# Tuning a minibinder against an Aeromonas DUF550 protein

The binder covered a mostly helical surface on a DUF550 domain-containing protein from Aeromonas. That surface offered aromatic rings, small aliphatic side chains and scattered charges of both signs, with loops along its edges.

Target sequence: MPLLTLLQEQRVFSVSAFGPAPRLHGVLEHLKKELAEAQESPGDVTEWADCFLLCVDGALRAGGDPLHIDAYMSHGIMPEESKVQDGWSFDDIHFELSALEGKIHQWRPWAVMAYRIWLAAYHHGHQKLIPAAAAKLAINKSRTWPDWRKVAIDQAIEHIKD

Starting binder, 84 residues: MRELTEEDKEAVLKYFKRHYPMFEAYIAHIVDSGEALRDELDFVADTIALKFKDKGIDPEAILEYLIEEYSPYVERKIRERLRR

The two are predicted to dock like this:
């Protein structure tokens, strides 16, 4: 699945499952949880895919145009071309997360975080993060989610266990 | 707020290229005015200033330096469009 198609499908899914409001504090809290899980299990591509989907969802909900978000990934240095190995440590990721927290209503910080997650995952051995994120979106579409109207706007929304 | 030394410029640019590698290509392909260039660099300058807070580097000085560094890409695109 091309990245632009993933962005468009993520937006449709996210509005359906979580409603039209920005909910950016909830997205941020969920991202913090998923980053902690990726740090605990960096060899698990599904944790990185969850982080990536949350970052692109944040960018979309902050008003980002899918074409511009896609351009950040498509016109940047590709992961296999990057020479920065230690610049994507978890300390660097958490610094960027703290910077994002001050700017959550701007789409560009979320898109930069998505790009950083993509490069970091590559350097942790995950050369196919975008396909993994597409597979994770398909799983999320099949899940049961609580009624977003009943969840506080600043809380993360998690799927209902079957 | 003091102007950037040459050492500060080198450190700022090195950090920018290391941590925001998507911007050079995005600026080259998408950004088509000085105002748009500023919009793309504004939050990054704030973030870099925070990273270098111990040096006391002003985010506005970082922004103006990065705009100056990347203005030639925008100017080249304007010239190419005028040739048709």
């Amino acid at each position: 699945m091309p990245l632009l198609t993933l962005l468009q499908e993520q937006r449709v899914f996210s509005v359906s499952a979580f409603g039209p409001a920005p909910r950016l504090h909830g997205v941020l809290e969920h991202l913090k949880k998923e980053l902690a899980e990726a740090q605990e299990s960096p060899g698990d591509v599904t944790e990185w895919a969850d982080c990536f989907l949350l970052c692109v969802d944040g960018a979309l909900r902050a008003g980002g145009d899918p074409l511009h978000i896609d351009a950040y990934m498509s016109h940047g240095i590709m992961p296999e071309e990057s020479k920065v190995q230690d610049g994507w440590s978890f300390d660097d990721i958490h610094f960027e997360l703290s910077a994002l927290e001050g700017k959550i209503h701007q789409w560009r910080p979320w898109a930069v975080m998505a790009y950083r997650i993509w490069l970091a995952a590559y350097h942790h051995g995950h050369q196919k993060l975008i396909p993994a994120a597409a597979a994770k979106l398909a799983i999320n579409k099949s899940r049961t989610w609580p009624d977003w109207r009943k969840v506080a706007i600043d809380q993360a929304i998690e799927h209902i266990k079957d | 707020m003091r102007e950037l030394t040459e050492e500060d410029k080198e450190a700022v640019l090195k950090y920018f290229k290391r941590h925001y590698p998507m911007f050079e290509a995005y600026i080259a392909h998408i950004v088509d005015s000085g105002e748009a260039l500023r919009d793309e660099l504004d939050f990054v300058a704030d973030t870099i200033a925070l990273k270098f807070k111990d040096k006391g580097i002003d985010p506005e000085a970082i922004l103006e330096y990065l705009i100056e560094e990347y203005s030639p890409y925008v100017e080249r695109k304007i010239r190419e469009r005028l040739r048709r």

The binder met this surface with three helices and a loop. Each round applied mutations to the incumbent, the best design so far, and compared the result with it. All structures and outcomes here came from computation, and none was measured in an assay.

## Round 1: A11→R + E40→D

Binder A11, in helix 1, had no steady target contact. E40, in helix 3, hydrogen-bonded to target Y72 and formed a salt bridge with R108. The variant's predicted affinity came out far behind the incumbent's, and no reliable pose emerged. Aspartate keeps the charge but may have been too short to reach both partners, although the new arginine could also have contributed.

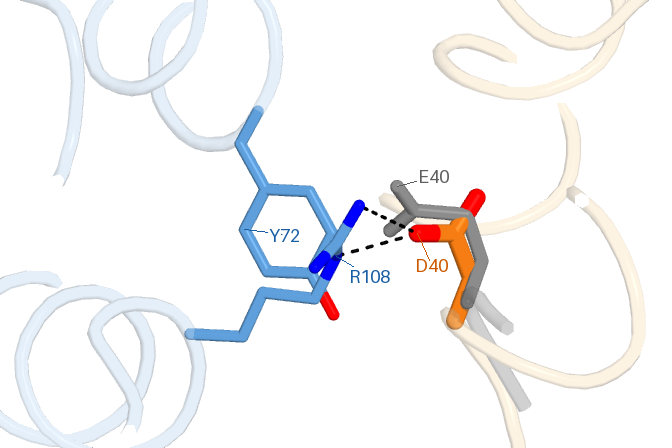
E40→D near target Y72 and R108, with the old side chain gray, the new one orange and target residues blue. Throughout, dashed lines are the polar contacts of just the one model drawn; the description keeps to bonds found in a majority of the models.

## Round 2: R18→I + M22→S

In helix 1, R18 lay against target V84 and paired with D86, while M22 in helix 2 packed on target Y72 and Y115. With these mutations, the binder's modeled hold loosened sharply, leaving its placement uncertain. Isoleucine cannot form a salt bridge, and serine was probably too small to cover the two rings.

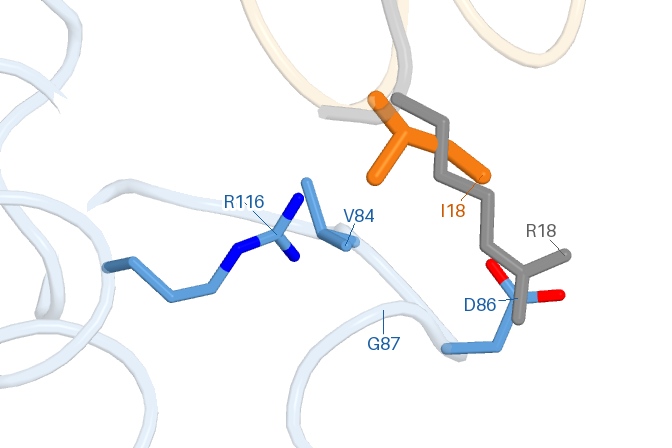
R18→I beside target V84, D86, G87 and R116.

## Round 3: R18→P + M22→S

Proline now replaced the arginine that paired with target D86, and serine again replaced the methionine on the target's tyrosines. The prediction was a large loss of affinity, without a dependable pose. Proline removes the charge and can disrupt a helix, but the shared M22→S might have explained both this round and the previous one.

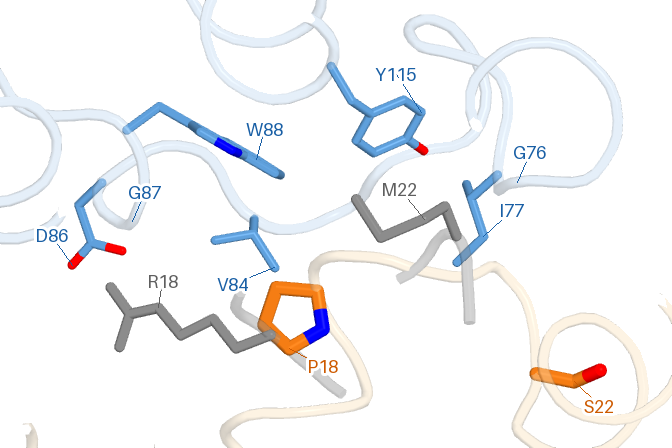
M22→S + R18→P, overlaid on the earlier pose, near target I77, V84, D86 and Y115.

## Round 4: Y26→R + T47→H

Y26 in helix 2 rested on target A71 and Y72, and T47 in helix 3 on target F95. When the pair entered the incumbent, predicted binding was greatly weakened, and the complex could not be modeled with confidence. Both mutations brought more polar groups to packing sites, which plausibly suited them poorly.

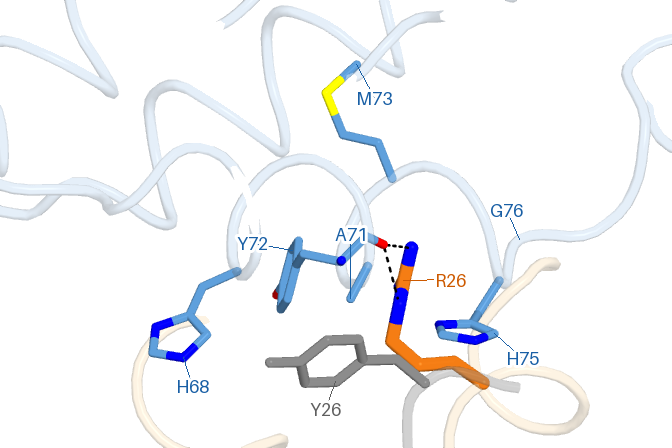
Y26→R among target H68, A71, Y72 and H75.

## Round 5: M22→I + E40→P

M22 packed on target Y72 and Y115, and E40 engaged Y72 and R108. Modeling suggested that the binder lost affinity, plainly though less severely than in earlier rounds. The pose was unreliable. Proline removed the acid and may have distorted helix 3, while branched isoleucine may have fitted the rings differently.

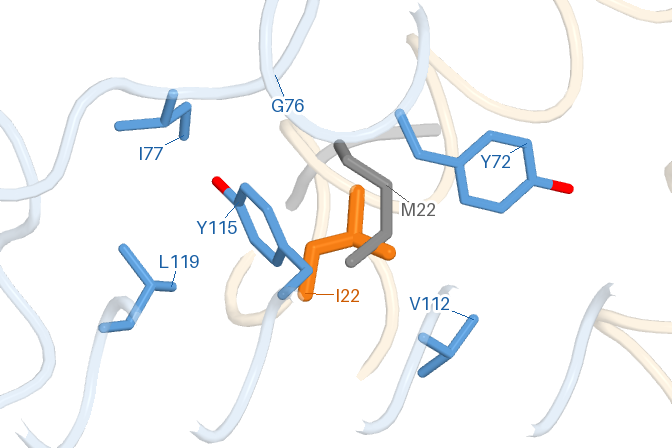
M22→I, superposed on the earlier pose, near target Y72, I77, V112 and Y115.

## Round 6: Y20→F + F43→L

The binder's loop residue Y20 hydrogen-bonded to target E96 and packed on it and V112. F43, in helix 3, lay against target K103, R108, P109 and V112. In predicted affinity, the variant fell well behind the incumbent, and it had no trustworthy pose. Losing a hydroxyl at one site or a broad ring at the other could have been responsible.

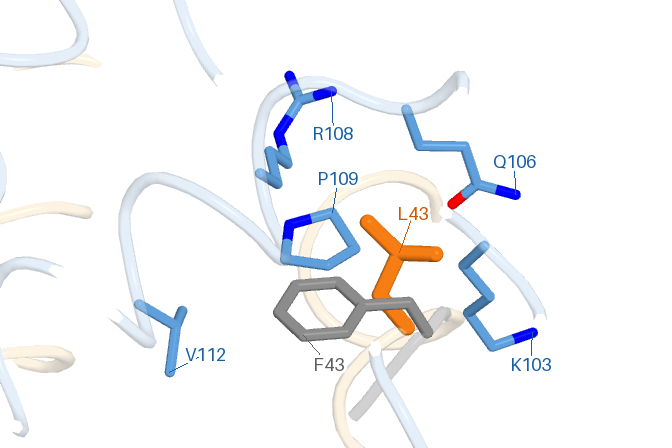
F43→L, placed on the earlier pose, beside target K103, R108, P109 and V112.

## Round 7: Y20→F + K51→Y

Y20 offered its hydroxyl to target E96, and K51 in helix 3 leaned on target F95. The computed hold on the target became much looser, with no settled binding geometry. A second loss involving Y20→F suggested that the hydroxyl helped in this design, though a rigid tyrosine might also have replaced the flexible lysine poorly.

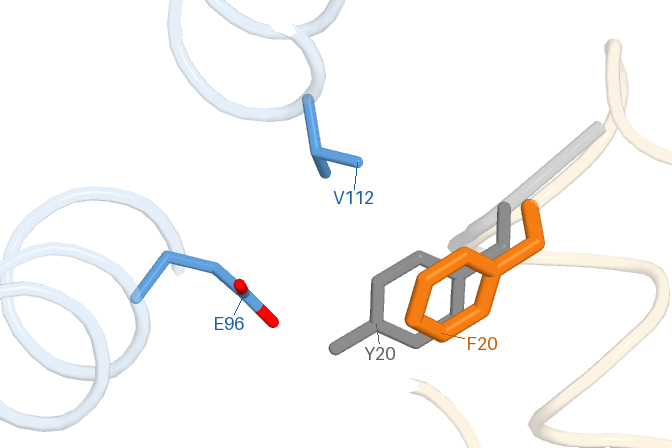
Y20→F, overlaid on the earlier pose, with target E96 and V112.

## Round 8: Y20→L + D46→N

Y20 touched target E96 and V112, while D46 in helix 3 formed a salt bridge with target K103. The predicted outcome was a steep drop in affinity, and the binder could not be placed reliably. Leucine lacks both ring and hydroxyl, and asparagine lacks the charge, so two polar interactions were probably compromised together.

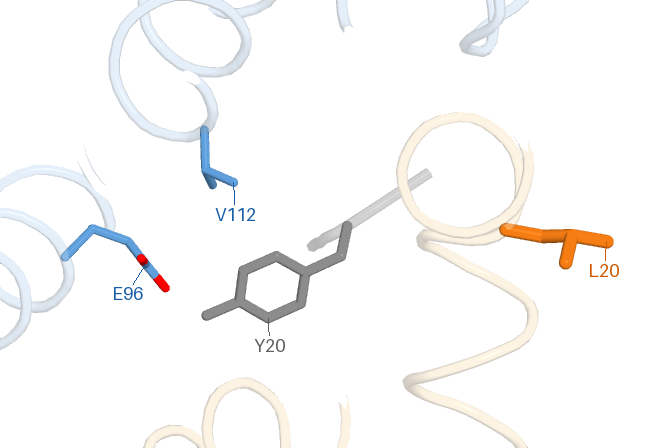
Y20→L, set on the earlier pose, with target E96 and V112.

## Round 9: A25→S + E40→R

A25 in helix 2 sat against target H75, and E40 paired with target R108. Introducing these mutations weakened modeled binding substantially and left the pose in doubt. Repulsion between the new arginine and R108 was a likely cause, although serine's effect could not be separated from it.

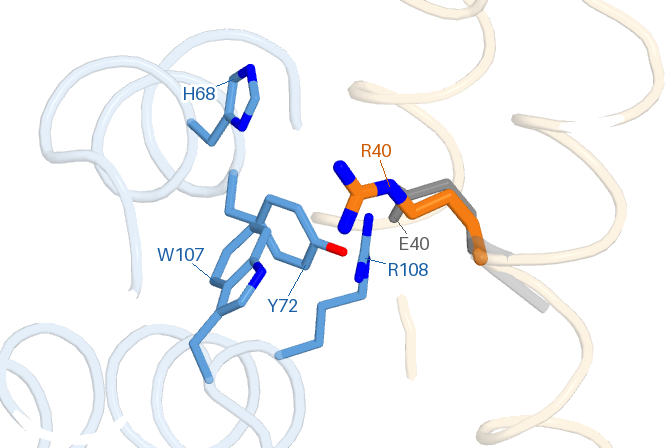
E40→R, superposed on the earlier pose, near target H68, Y72 and R108.

## Round 10: Y20→E + I30→V

Y20 bonded to target E96, whereas I30 in helix 2 only grazed target A71 and H75. Modeling pointed to much lower affinity and gave no credible pose. Glutamate near another acid seemed more disruptive than trimming a marginal isoleucine. The starting design remained the incumbent.

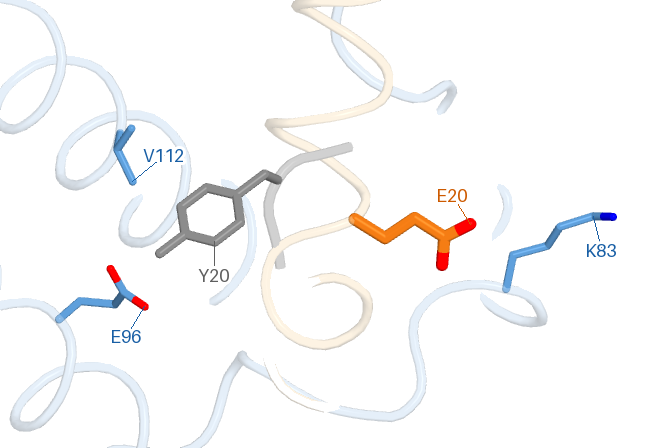
Y20→E near target K83, E96 and V112.

## Round 11: M22→H + H29→Y

M22 packed on target Y72 and Y115, and H29, further along helix 2, on target H75. The variant's predicted affinity came out far ahead, making it the new incumbent.

H22 kept both tyrosine contacts, and Y29 settled on target A71. A flat imidazole may have suited the aromatic patch, and the larger tyrosine may have improved packing, but neither was tested alone. Binder R18 lost its contact with target V84, and Y20 lost both its bond to and its packing on E96. That bond was evidently dispensable here, and the contacts did not fully explain so large a gain.

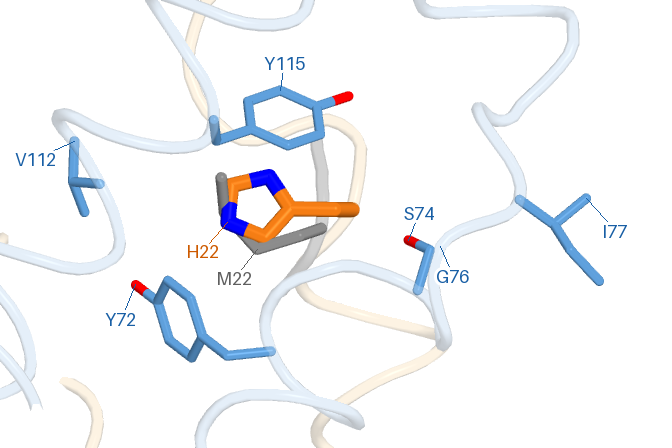
M22→H among target Y72, I77, V112 and Y115.

## Round 12: E35→D + F43→L

E35 in helix 3 had no consistent target partner, while F43 now packed on target K103, P109 and V112. The binder's predicted grip slackened greatly, and no convincing pose remained. With F43→L involved in a second loss, the missing ring was the likelier cause.

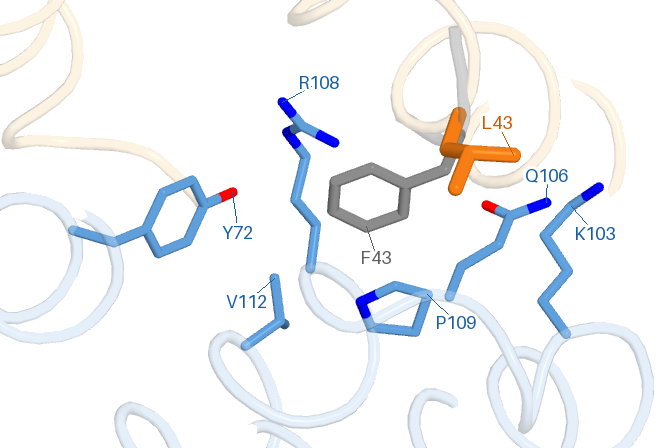
F43→L, laid on the earlier pose, near target K103, P109 and V112.

## Round 13: D46→E + K51→R

D46 packed and formed a salt bridge with target K103, and K51 rested on target F95. The calculation indicated a clear loss of affinity.

E46 kept the salt bridge but lost the packing. R51 stayed on F95 and added a salt bridge to target D92. The contacts left the loss largely unexplained, though the longer side chains may have fitted less snugly. An extra ion pair did not guarantee a better prediction.

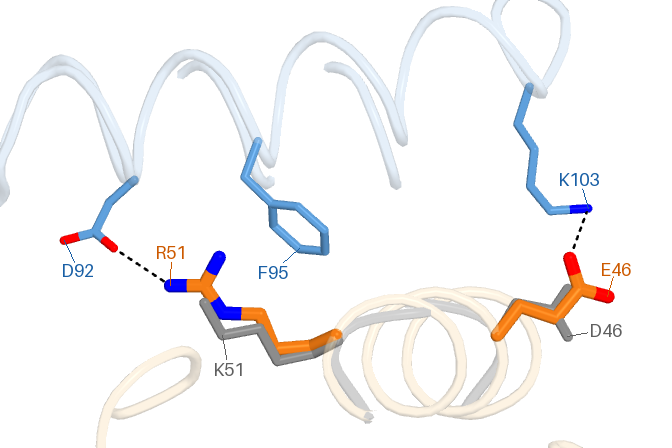
D46→E + K51→R with target D92, F95 and K103.

## Round 14: E35→N + F43→I

These mutations again combined E35, which lacked steady contacts, with F43, which covered target K103, P109 and V112. Once they were introduced, computed binding was much weaker and the pose indeterminate. Like leucine, isoleucine probably could not cover that patch as a ring did.

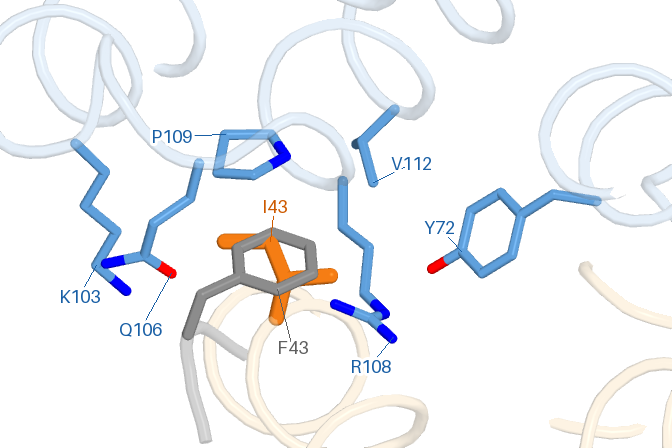
F43→I beside target K103, P109 and V112.

## Round 15: H19→Q + F43→Y

H19 in helix 1 packed on target R116 and made hydrogen bonds to it, one involving the backbone. F43 still lay on target K103, P109 and V112. Modeling suggested that the binder gained affinity, and the variant became the incumbent.

Q19 hydrogen-bonded to target D86 and R116. Y43 kept the ring's contacts, added target A99 and bonded to E96. Either mutation could have helped, since an amide can both donate and accept hydrogen bonds, and tyrosine adds a donor without sacrificing the ring. Elsewhere, binder P21 exchanged target Y115 for K83 and V84, and Y26 bonded to target H68. Binder Y20 and H22 left target V112 and Y72, respectively.

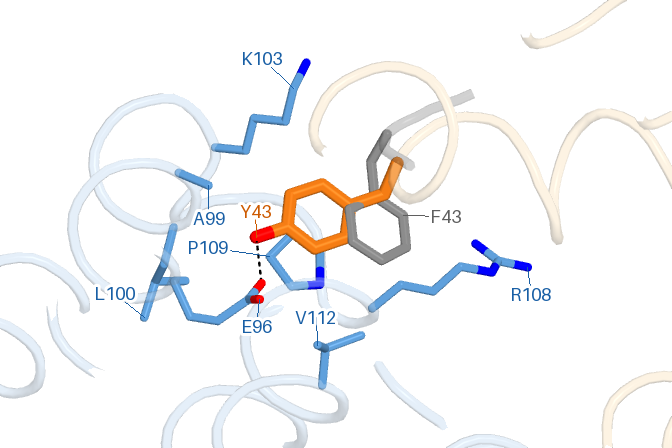
F43→Y among target E96, A99, K103, P109 and V112.

## Round 16: H22→D + K51→F

H22 now packed on target H75 and K83, and K51 remained on target F95. Predicted affinity trailed the incumbent's by a wide margin, with no secure pose. A short, charged aspartate probably replaced the ring's packing poorly. Like tyrosine earlier, phenylalanine at 51 appeared in a losing pair, but its share was unknown.

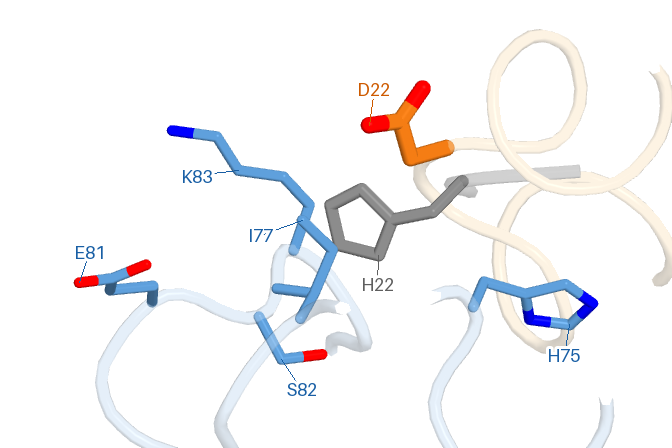
H22→D, overlaid on the earlier pose, near target H75, I77 and K83.

## Round 17: H22→M + E40→Q

H22 touched target H75 and K83, while E40 bonded to target H68 and paired with R108. The modeled hold loosened markedly, and the binder's position became uncertain. Restoring methionine may have undone part of the round 11 gain, and neutral glutamine could not maintain the salt bridge.

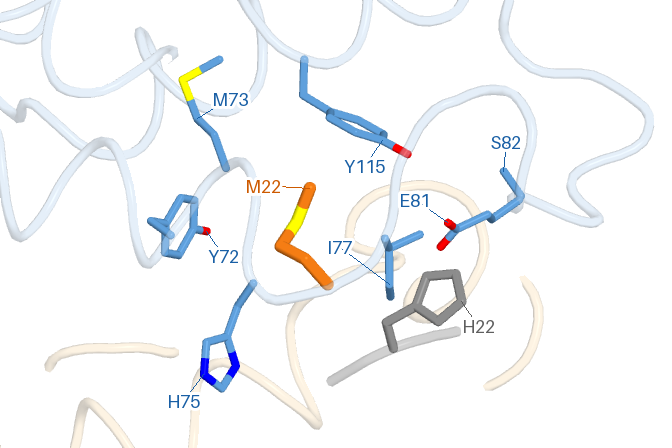
H22→M near target Y72, H75, I77 and Y115.

## Round 18: F23→V + Y29→K

In helix 2, F23 by now only brushed target H75, and Y29 packed on target H68 and A71. The predicted outcome was a clear gain of affinity, so both mutations were kept.

V23 packed on target Y72, while K29 made only glancing contact with H75. Binder Q19 gained a hydrogen bond to target D92 and a backbone one to R116, and Y20 regained its bond to E96. Binder P21, Y26 and E35 lost contacts with target K83, H75 and H68, respectively. Removing two bulky rings may have let helix 2 reseat, though neither mutation could be credited alone.

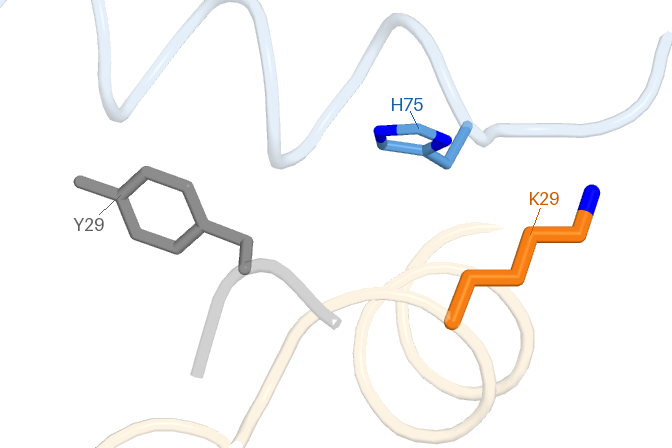
Y29→K with target H75, the old binder superposed on the new pose.

## The resulting design

The best design carried H19→Q + M22→H + F23→V + H29→K + F43→Y. Its predicted affinity far exceeded that of the start, and its interface was modeled with confidence.

Final binder: MRELTEEDKEAVLKYFKRQYPHVEAYIAKIVDSGEALRDELDYVADTIALKFKDKGIDPEAILEYLIEEYSPYVERKIRERLRR

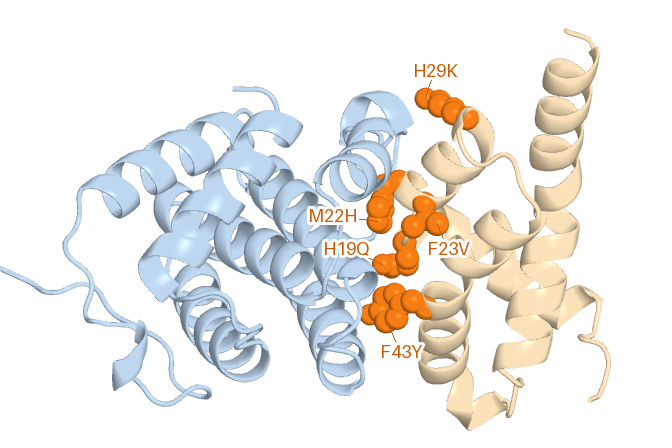
The whole final complex, with the target pale blue, the binder pale orange and side chains differing from the start as orange spheres.

## What this target wants from a binder

The predictions favored rings over the target's packing surfaces. Binder H22 lay on target Y72, V112 and Y115, and Y26 on A71 and Y72, with compact P21, V23 and A25 packing nearby. Binder Y43 covered target A99, K103, P109 and V112, and both it and Y20 bonded to target E96. Binder T47, L50 and K51 gathered on target F95.

They also favored complementary polar partners: binder R18 for target D86, Q19 for D92 and R116, E40 for R108 and H68, and D46 for K103.

Because mutations always came in pairs, the warnings remain inferences. The predictions argued against replacing binder E40, Y20 or R18, putting an aliphatic side chain at 43, shrinking 22 to serine or aspartate, or placing an aromatic at 51. Bulk was not favored everywhere, since the best design had given up rings at both 23 and 29.